# A nanobody against a DUF6504 domain

A methionine on a short helix is the most distinctive residue of this site, which also takes in a neighbouring loop and strands rich in arginine and lysine. The target was a DUF6504 domain-containing protein from candidate-phyla bacteria, possibly one domain of the full protein, and the binder was a nanobody of 122 residues.

Target sequence: MDKKEKFVSESITPVTGTFDTGAMARGEPGLPAQFVWRETKYSVTKILDKWKESSPCKSGGKEKYVRKHWYKIETKSGEIMNIYFERKSLPRGQRKIRWWLYSIIEE

Starting nanobody: QVQLVESGGGSVQAGGSLRLSCAASGSIRIIDVMGWYRQAPGKQRELVAAIGIYGSTHYADFVKGRFTISRDNAKNTVYLQMNSLKPEDTAVYYCKAVIELTDNAVEFYEYWGQGTQVTVSS

In silico complex, binder last:
């Protein structure tokens, strides 16, 4: 059976207290072990893949920075999801963080 | 709107102890994670320890049981007890927090303190 990717592109709500503090300690975003999407709570059981998406610096410089941290995950109920972490700079060195559900892989 | 202020840094002899504190102030709903990072001259900033809202902890390998992170959620404060200090621990120590400002839990904010100097003499 061919798998179908259903594109979503919606924010998710990490469940308080479920961030991976070990990953955050290593400088990673700290994937939440649980999150809510469309009023349903999902539990992450497995990270199947992860990768980084970079883009050029806005100043036209030669540097790149990581725009998105991607995770392909398996949930407890069996969904396969592609989610990503996004960090945006704000004034005075502050940063806004959001997690997104990009797509669901259906079989 | 949110401010992190470190304190407790200073100079000690090798083998000594220091206790760092970092207090968060401002309009804060929840602090999900707090942590300590350090940066020595000419080096990249590196993790020391992190602690979640329910007390889960993680330490960098170089800590080797010498440091203990803790938090007081009622005071929005994180602590780093540093024992058996070595000259290699000399650095500026920074507090970091991941914070929710409102009950709209889709947006989180990273804040850094300005740092506190720790100097360990041989």
């Amino acid at each position: 059976m061919d798998k179908k990717e259903k594109f979503v592109s919606e924010s998710i709500t990490p469940v308080t207290g479920t961030f991976d503090t070990g990953a955050m300690a290593r400088g990673e975003p700290g994937l939440p072990a649980q999150f809510v999407w469309r009023e349903t709570k999902y539990s992450v059981t497995k990270i199947l893949d992860k990768w980084k998406e970079s883009s050029p610096c806005k100043s036209g410089g030669k540097e790149k920075y990581v725009r998105k941290h991607w995770y392909k995950i398996e949930t407890k109920s069996g969904e396969i999801m592609n989610i990503y972490f996004e960090r945006k700079s704000l004034p005075r060195g502050q940063r806004k963080i959001r997690w997104w559900l990009y797509s669901i892989i259906e079989e | 709107q949110v401010q992190l202020v470190e304190s407790g840094g200073g100079s000690v002899q090798a083998g000594g102890s220091l206790r760092l504190s970092c207090a968060a102030s401002g309009s804060i709903r929840i602090i999900d994670v707090m942590g300590w990072y350090r940066q020595a001259p000419g080096k990249q900033r590196e993790l020391v320890a992190a602690i979640g809202i329910y007390g889960s902890t993680h330490y960098a390998d170089f800590v080797k049981g010498r440091f203990t992170i803790s938090r007081d959620n009622a005071k929005n404060t994180v602590y780093l007890q540093m024992n058996s200090l070595k000259p290699e621990d000399t650095a500026v120590y920074y507090c970091k927090a991941v914070i929710e400002l409102t009950d709209n839990a889709v947006e989180f904010y990273e804040y850094w303190g300005q740092g506190t100097q720790v100097t360990v003499s041989s």

Every structure and outcome here reflects a computer model's view of the interface, and none was measured in a laboratory. Numbering runs sequentially along each chain, without an antibody numbering scheme.

At the start, the binder's CDR1, CDR2 and framework faced the target's loop and helix, from T16 to A25, while CDR3 ran alongside target residues Q94 to R98. Each step made one mutation in the running best, initially the starting nanobody.

## Step 1: Y109N

Binder Y109, in CDR3, lay against target L90 and K96. Predicted binding strength for the Y109N variant seemed lower than for the running best. The asparagine found no lasting partner, and the nanobody settled differently, with binder F108 leaving target P14. A small polar amide probably could not replace a ring spread over leucine and the lysine's hydrocarbon stem.

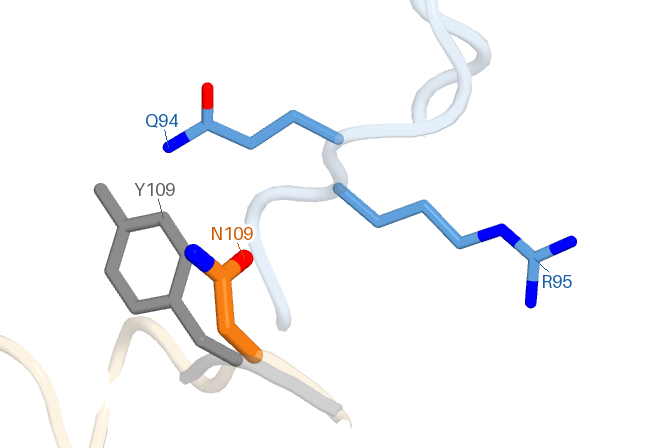
Y109N near target Q94 and R95, with the old binder laid onto the new pose; close-ups show the old side chain in gray, the new in orange and target residues in blue. Only one of the repeated predictions is pictured each time, with dashes for its possible hydrogen bonds; some don't hold up in repeat predictions, and the text doesn't count them.

## Step 2: A50S

Binder A50, in CDR2, only grazed target T21 and A25. Computed against the running best, A50S was essentially flat for binding and was not kept. The serine brushed T21, and its hydroxyl apparently found nothing useful to do.

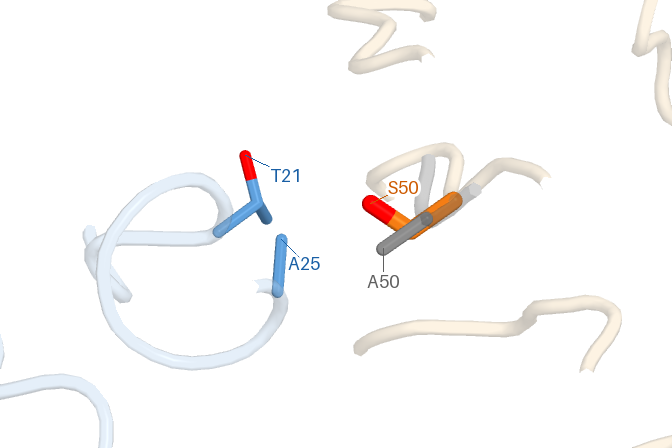
A50S beside target T21 and A25.

## Step 3: D32E

Binder D32, in CDR1, rested against target F19. The D32E variant was predicted to bind tighter and became the running best. Glutamate kept F19, reached target T16 and hydrogen-bonded to the backbone of G17. Its extra methylene probably brought more of the loop within reach.

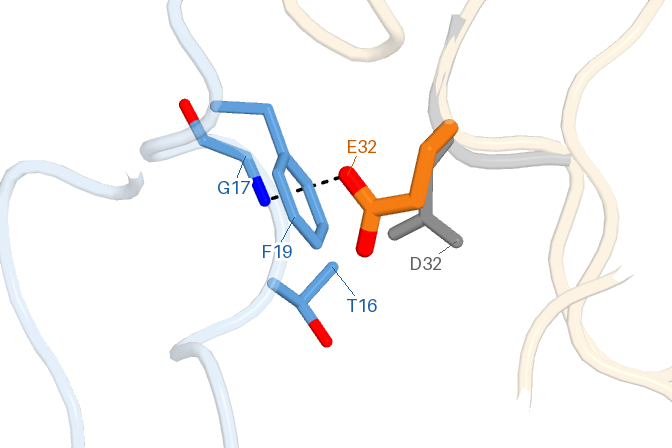
D32E with target T16, G17 and F19.

## Step 4: E110G

Binder E110, in CDR3, formed a salt bridge with target R87, touched R95 and I97, and shared a backbone hydrogen bond with R95. Modelled binding strength for E110G fell below that of the running best. Glycine held none of these contacts, and the binder moved on the target. Losing the charge pair and loosening the backbone may both have contributed.

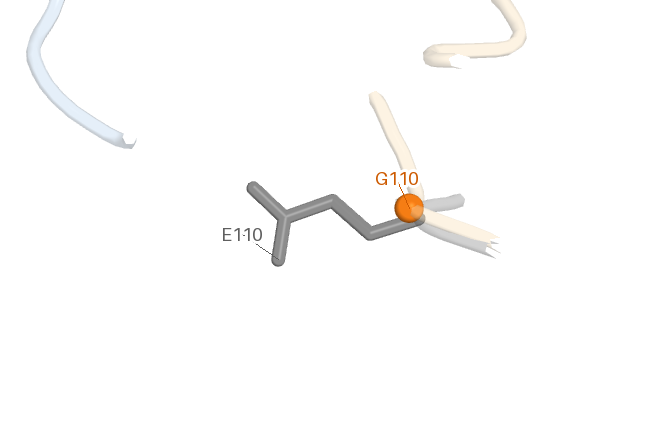
E110G, with the old binder laid onto the new pose and no target residue near enough to draw.

## Step 5: Y54F

Binder Y54, in CDR2, lay against target G17. The computed outcome for Y54F was about neutral for binding, and tyrosine stayed. Phenylalanine touched both G17 and T16, while binder Y37 lost its hold on target A25. The tyrosine's hydroxyl appeared dispensable.

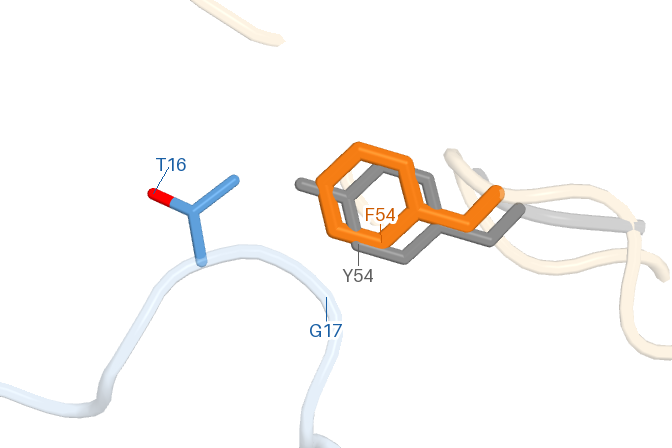
Y54F beside target T16 and G17.

## Step 6: H58F

Binder H58, in CDR2, sat against target T21 and G22, hydrogen-bonding to the threonine and to the glycine's backbone. The H58F variant and the running best were expected to bind about equally, so histidine remained. Phenylalanine covered the same residues without hydrogen bonds, suggesting that a ring against the helix was sufficient.

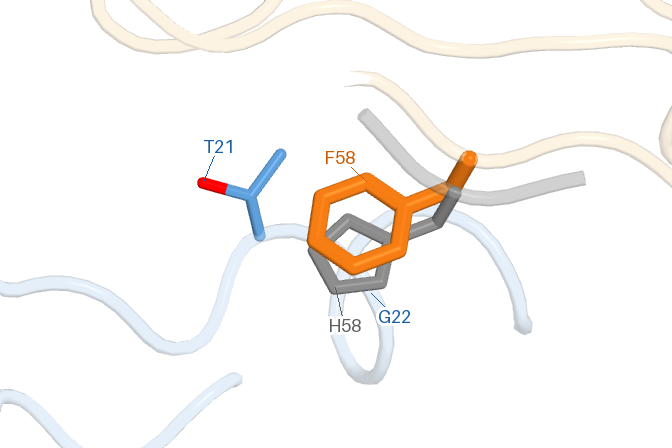
H58F with target T21 and G22.

## Step 7: H58K

Lysine next replaced the same histidine, with its ring contacts and hydrogen bonds at target T21 and G22. Predicted binding strength seemed lower than for the running best. The lysine kept only G22 and placed its positive charge near target R26. Repulsion, together with the missing ring, was the likely cost.

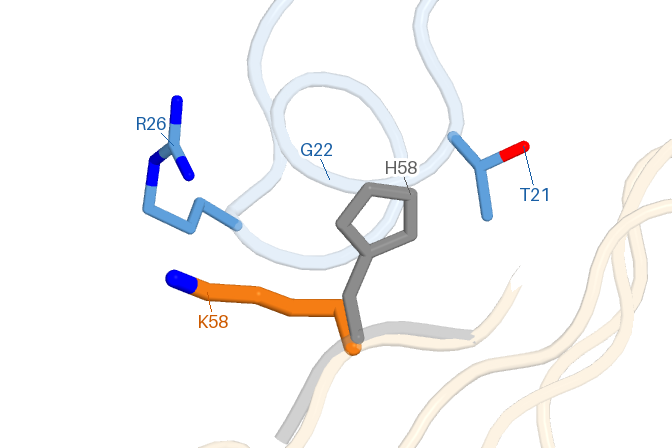
H58K near target T21, G22 and R26.

## Step 8: E32K

Binder E32 touched target T16 and F19 and hydrogen-bonded to the G17 backbone. Computed against the running best, E32K was strongly negative for binding. No reliable placement of the binder emerged, so contacts could not explain the result. A positive charge may have been hard to accommodate beside F19, on an already basic target.

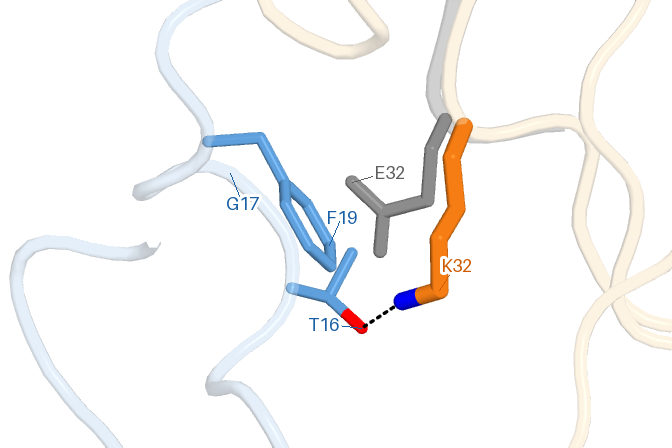
E32K with target T16, G17 and F19.

## Step 9: H58Y

Binder H58, still bonded to target T21 and G22, was changed to tyrosine. The variant was predicted to bind much like the running best and was not carried forward. Tyrosine lay against G22 and R26, while binder V33 lost target T21. Taken together, the substitutions suggested that this position accepted various rings but disfavored a flexible cation.

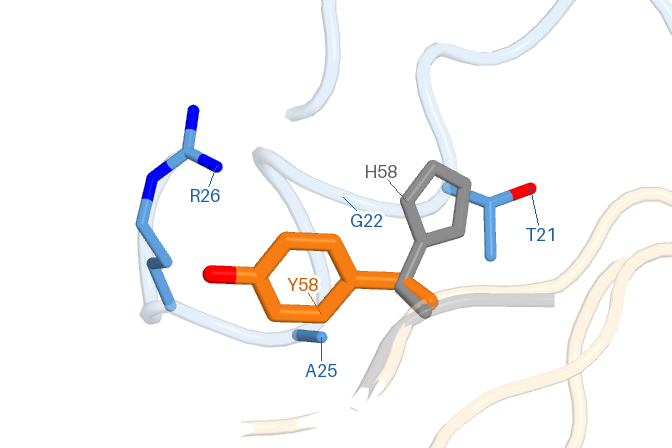
H58Y among target T21, G22, A25 and R26.

## Step 10: E32I

Isoleucine replaced binder E32, which had contacted target T16, F19 and the G17 backbone. Modelled binding strength seemed higher, and E32I became the running best. Isoleucine gave up the hydrogen bond but nestled against F19 and M24, while binder E100 gained a hydrogen bond to target T16. A branched hydrocarbon probably suited this nonpolar patch better than any of the charged residues, even the longer acid.

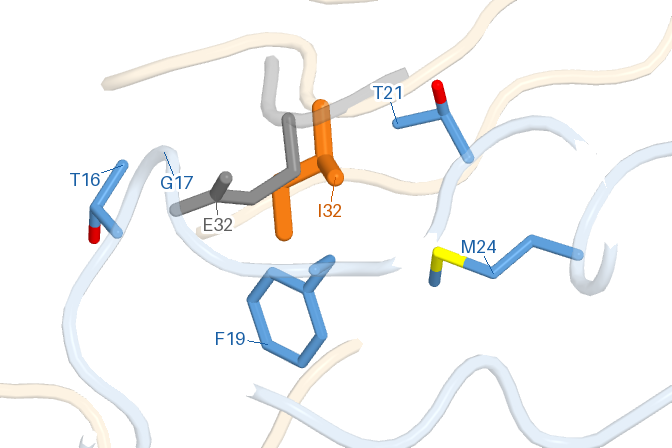
E32I with target T16, G17, F19, T21 and M24.

## Step 11: Y109N

Y109N was made again, now alongside I32, removing the ring that rested on target L90 and K96. The computed outcome was strongly negative for binding. This time the complex could not be modelled with confidence. The improvement in CDR1 evidently did not make up for losing this CDR3 tyrosine.

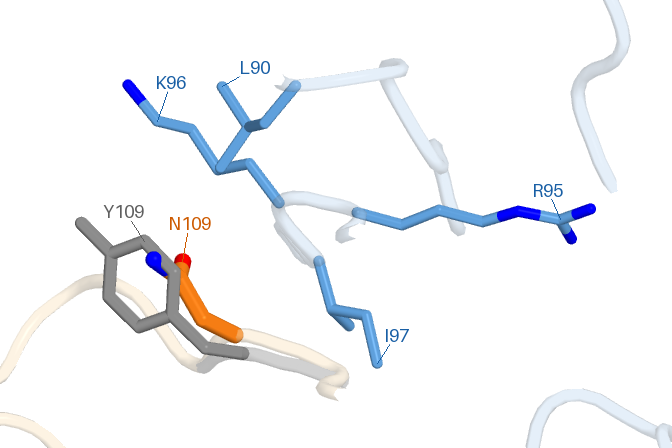
Y109N near target L90, R95, K96 and I97.

## Step 12: I53A

Binder I53, in CDR2, by now made only glancing contact with target T16 and G17. The I53A variant was expected to bind about as well as the running best, which stayed unchanged. Alanine had no persistent contact, so the larger side chain had probably contributed little.

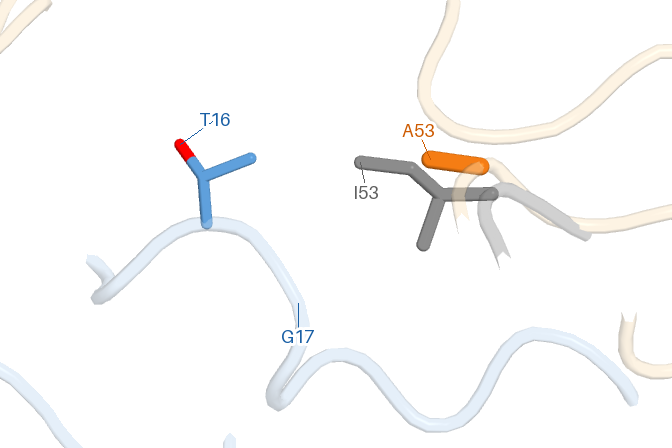
I53A beside target T16 and G17.

## Step 13: E110Q

Binder E110, salt-bridged to target R87 and touching R95 and I97, was changed to its neutral amide. Predicted binding strength seemed lower than for the running best. Glutamine kept the contact and backbone hydrogen bond with R95 but lost R87 and I97. Because the side chains are nearly the same size, this pointed to the negative charge as important, consistent with the glycine result.

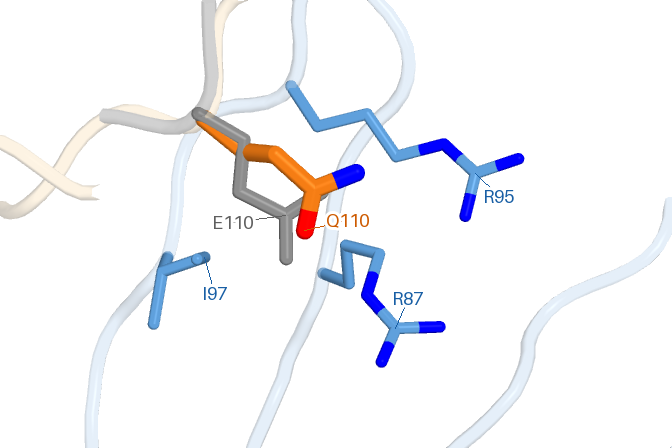
E110Q with target R87, R95 and I97.

## Step 14: F108Y

Binder F108, in CDR3, sat among target P14, F19 and I97 and paired its backbone with I97. The computed outcome for F108Y was positive for binding, making it the running best. Tyrosine kept F19, I97 and the backbone pairing, exchanged P14 for M24 and W99, and hydrogen-bonded to W99. The hydroxyl probably paid off because it found a polar partner while the ring retained nonpolar neighbours.

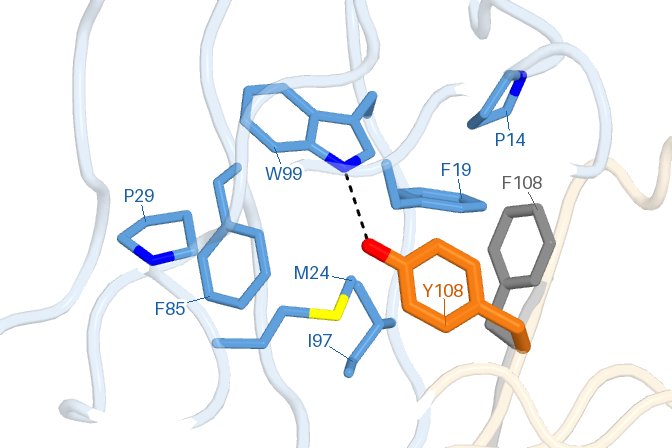
F108Y among target P14, F19, M24, P29, F85, I97 and W99.

## Step 15: N104P

Binder N104, in CDR3, hydrogen-bonded to target T16 through both side chain and backbone. The N104P variant was predicted to bind more weakly than the running best. Proline made no stable contact, and binder V106 and E107 lost their packing against target R98. Lacking both a side-chain amide and a backbone NH, proline could not reproduce the bonds and may also have bent the loop.

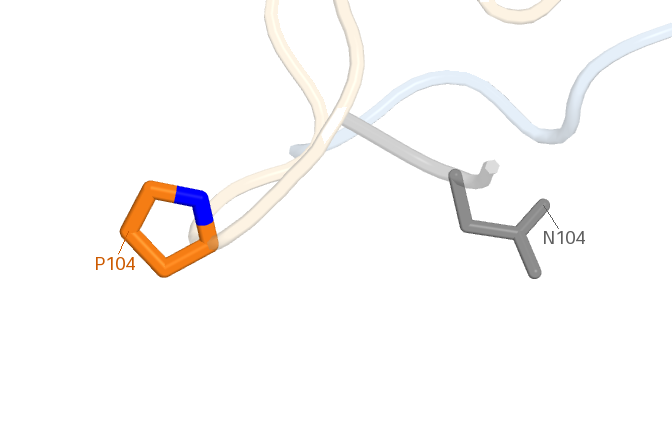
N104P, with the old binder laid onto the new pose and no target residue near enough to draw.

## Step 16: V33P

Binder V33, in CDR1, lay against target T21 and M24. Modelled binding strength for V33P seemed far lower than for the running best. Proline retained only M24; binder I30 and E100 lost packing against target T16, and binder Y108 left M24. These scattered losses suggested that proline's backbone constraint disturbed more than its own position.

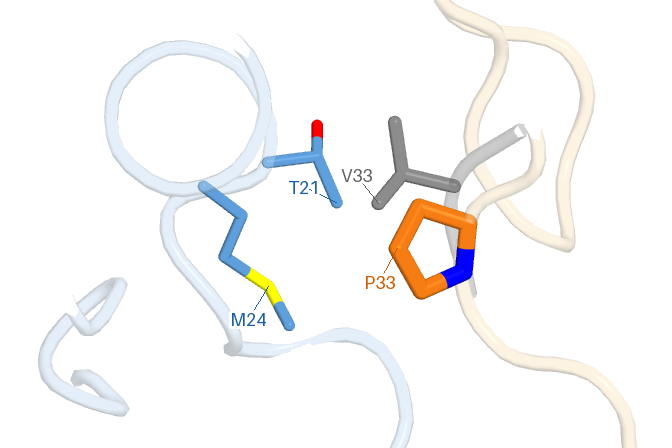
V33P with target T21 and M24.

## Step 17: E107T

Binder E107, in CDR3, formed salt bridges with target K96 and R98. Computed against the running best, E107T was negative for binding. Threonine still touched both and hydrogen-bonded to R98, while binder E100 lost target T16. A neutral hydroxyl was probably a poor substitute for a carboxylate between positive charges.

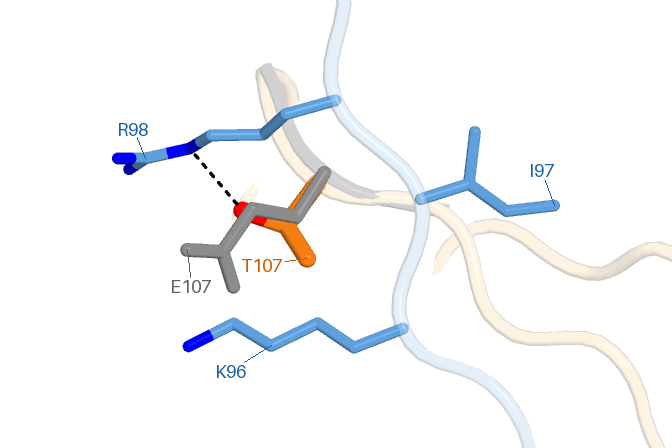
E107T beside target K96, I97 and R98.

## Step 18: Y109E

Glutamate replaced binder Y109, whose ring covered target L90 and K96. The variant was predicted to bind far more weakly than the running best. Glutamate formed a salt bridge with K96 but lost the packing on both residues. As with asparagine, a smaller polar side chain apparently could not stand in for the ring, even with a complementary charge.

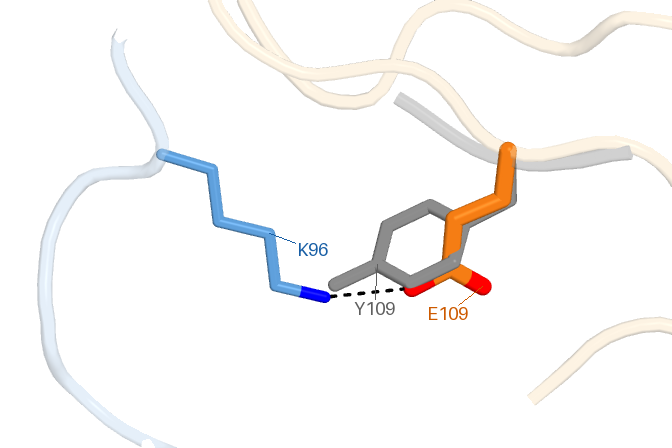
Y109E near target K96, with the old binder laid onto the new pose.

## The resulting design

The best design overall came from step 14. It carried D32I, reached by way of glutamate, and F108Y. Its predicted binding was far better than the starting nanobody's, and its interface was modelled with confidence.

Final nanobody: QVQLVESGGGSVQAGGSLRLSCAASGSIRIIIVMGWYRQAPGKQRELVAAIGIYGSTHYADFVKGRFTISRDNAKNTVYLQMNSLKPEDTAVYYCKAVIELTDNAVEYYEYWGQGTQVTVSS

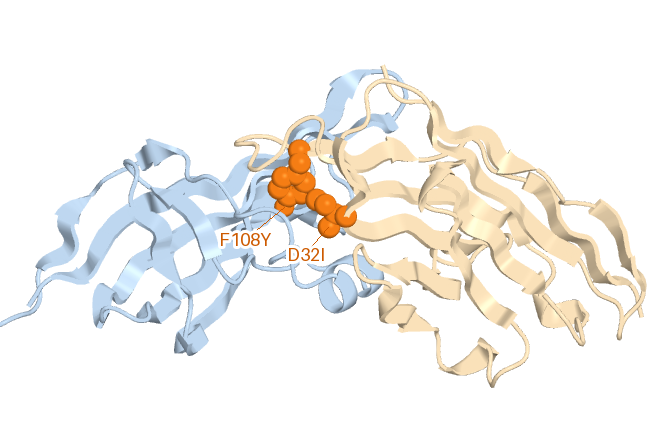
The whole final complex, with the target in pale blue, the binder in pale orange and side chains that differ from the start as orange spheres.

## What this target wants from a binder

The predictions favored nonpolar cover for target F19 and M24, supplied by a branched hydrocarbon at binder position 32 and a tyrosine at 108 that also hydrogen-bonded to target W99. Valine at binder 33 added contact with target T21 and M24.

Along the target's basic strands, the models favored CDR3 backbone pairing with R95 and I97 and a specific order of side chains: an acid at binder 107 for target K96 and R98, a ring at 109 for L90 and K96, and an acid at 110 for R87. Asparagine at binder 104 secured target T16. Binder 58 accepted any of the rings tried, and modest changes at 50, 53 and 54 made little predicted difference.

The computed results argued against lysine at binder 32 or 58, proline at 33 or 104, neutralizing either acid at 107 or 110, and trading the ring at 109 for a smaller polar residue, even one that gained a salt bridge.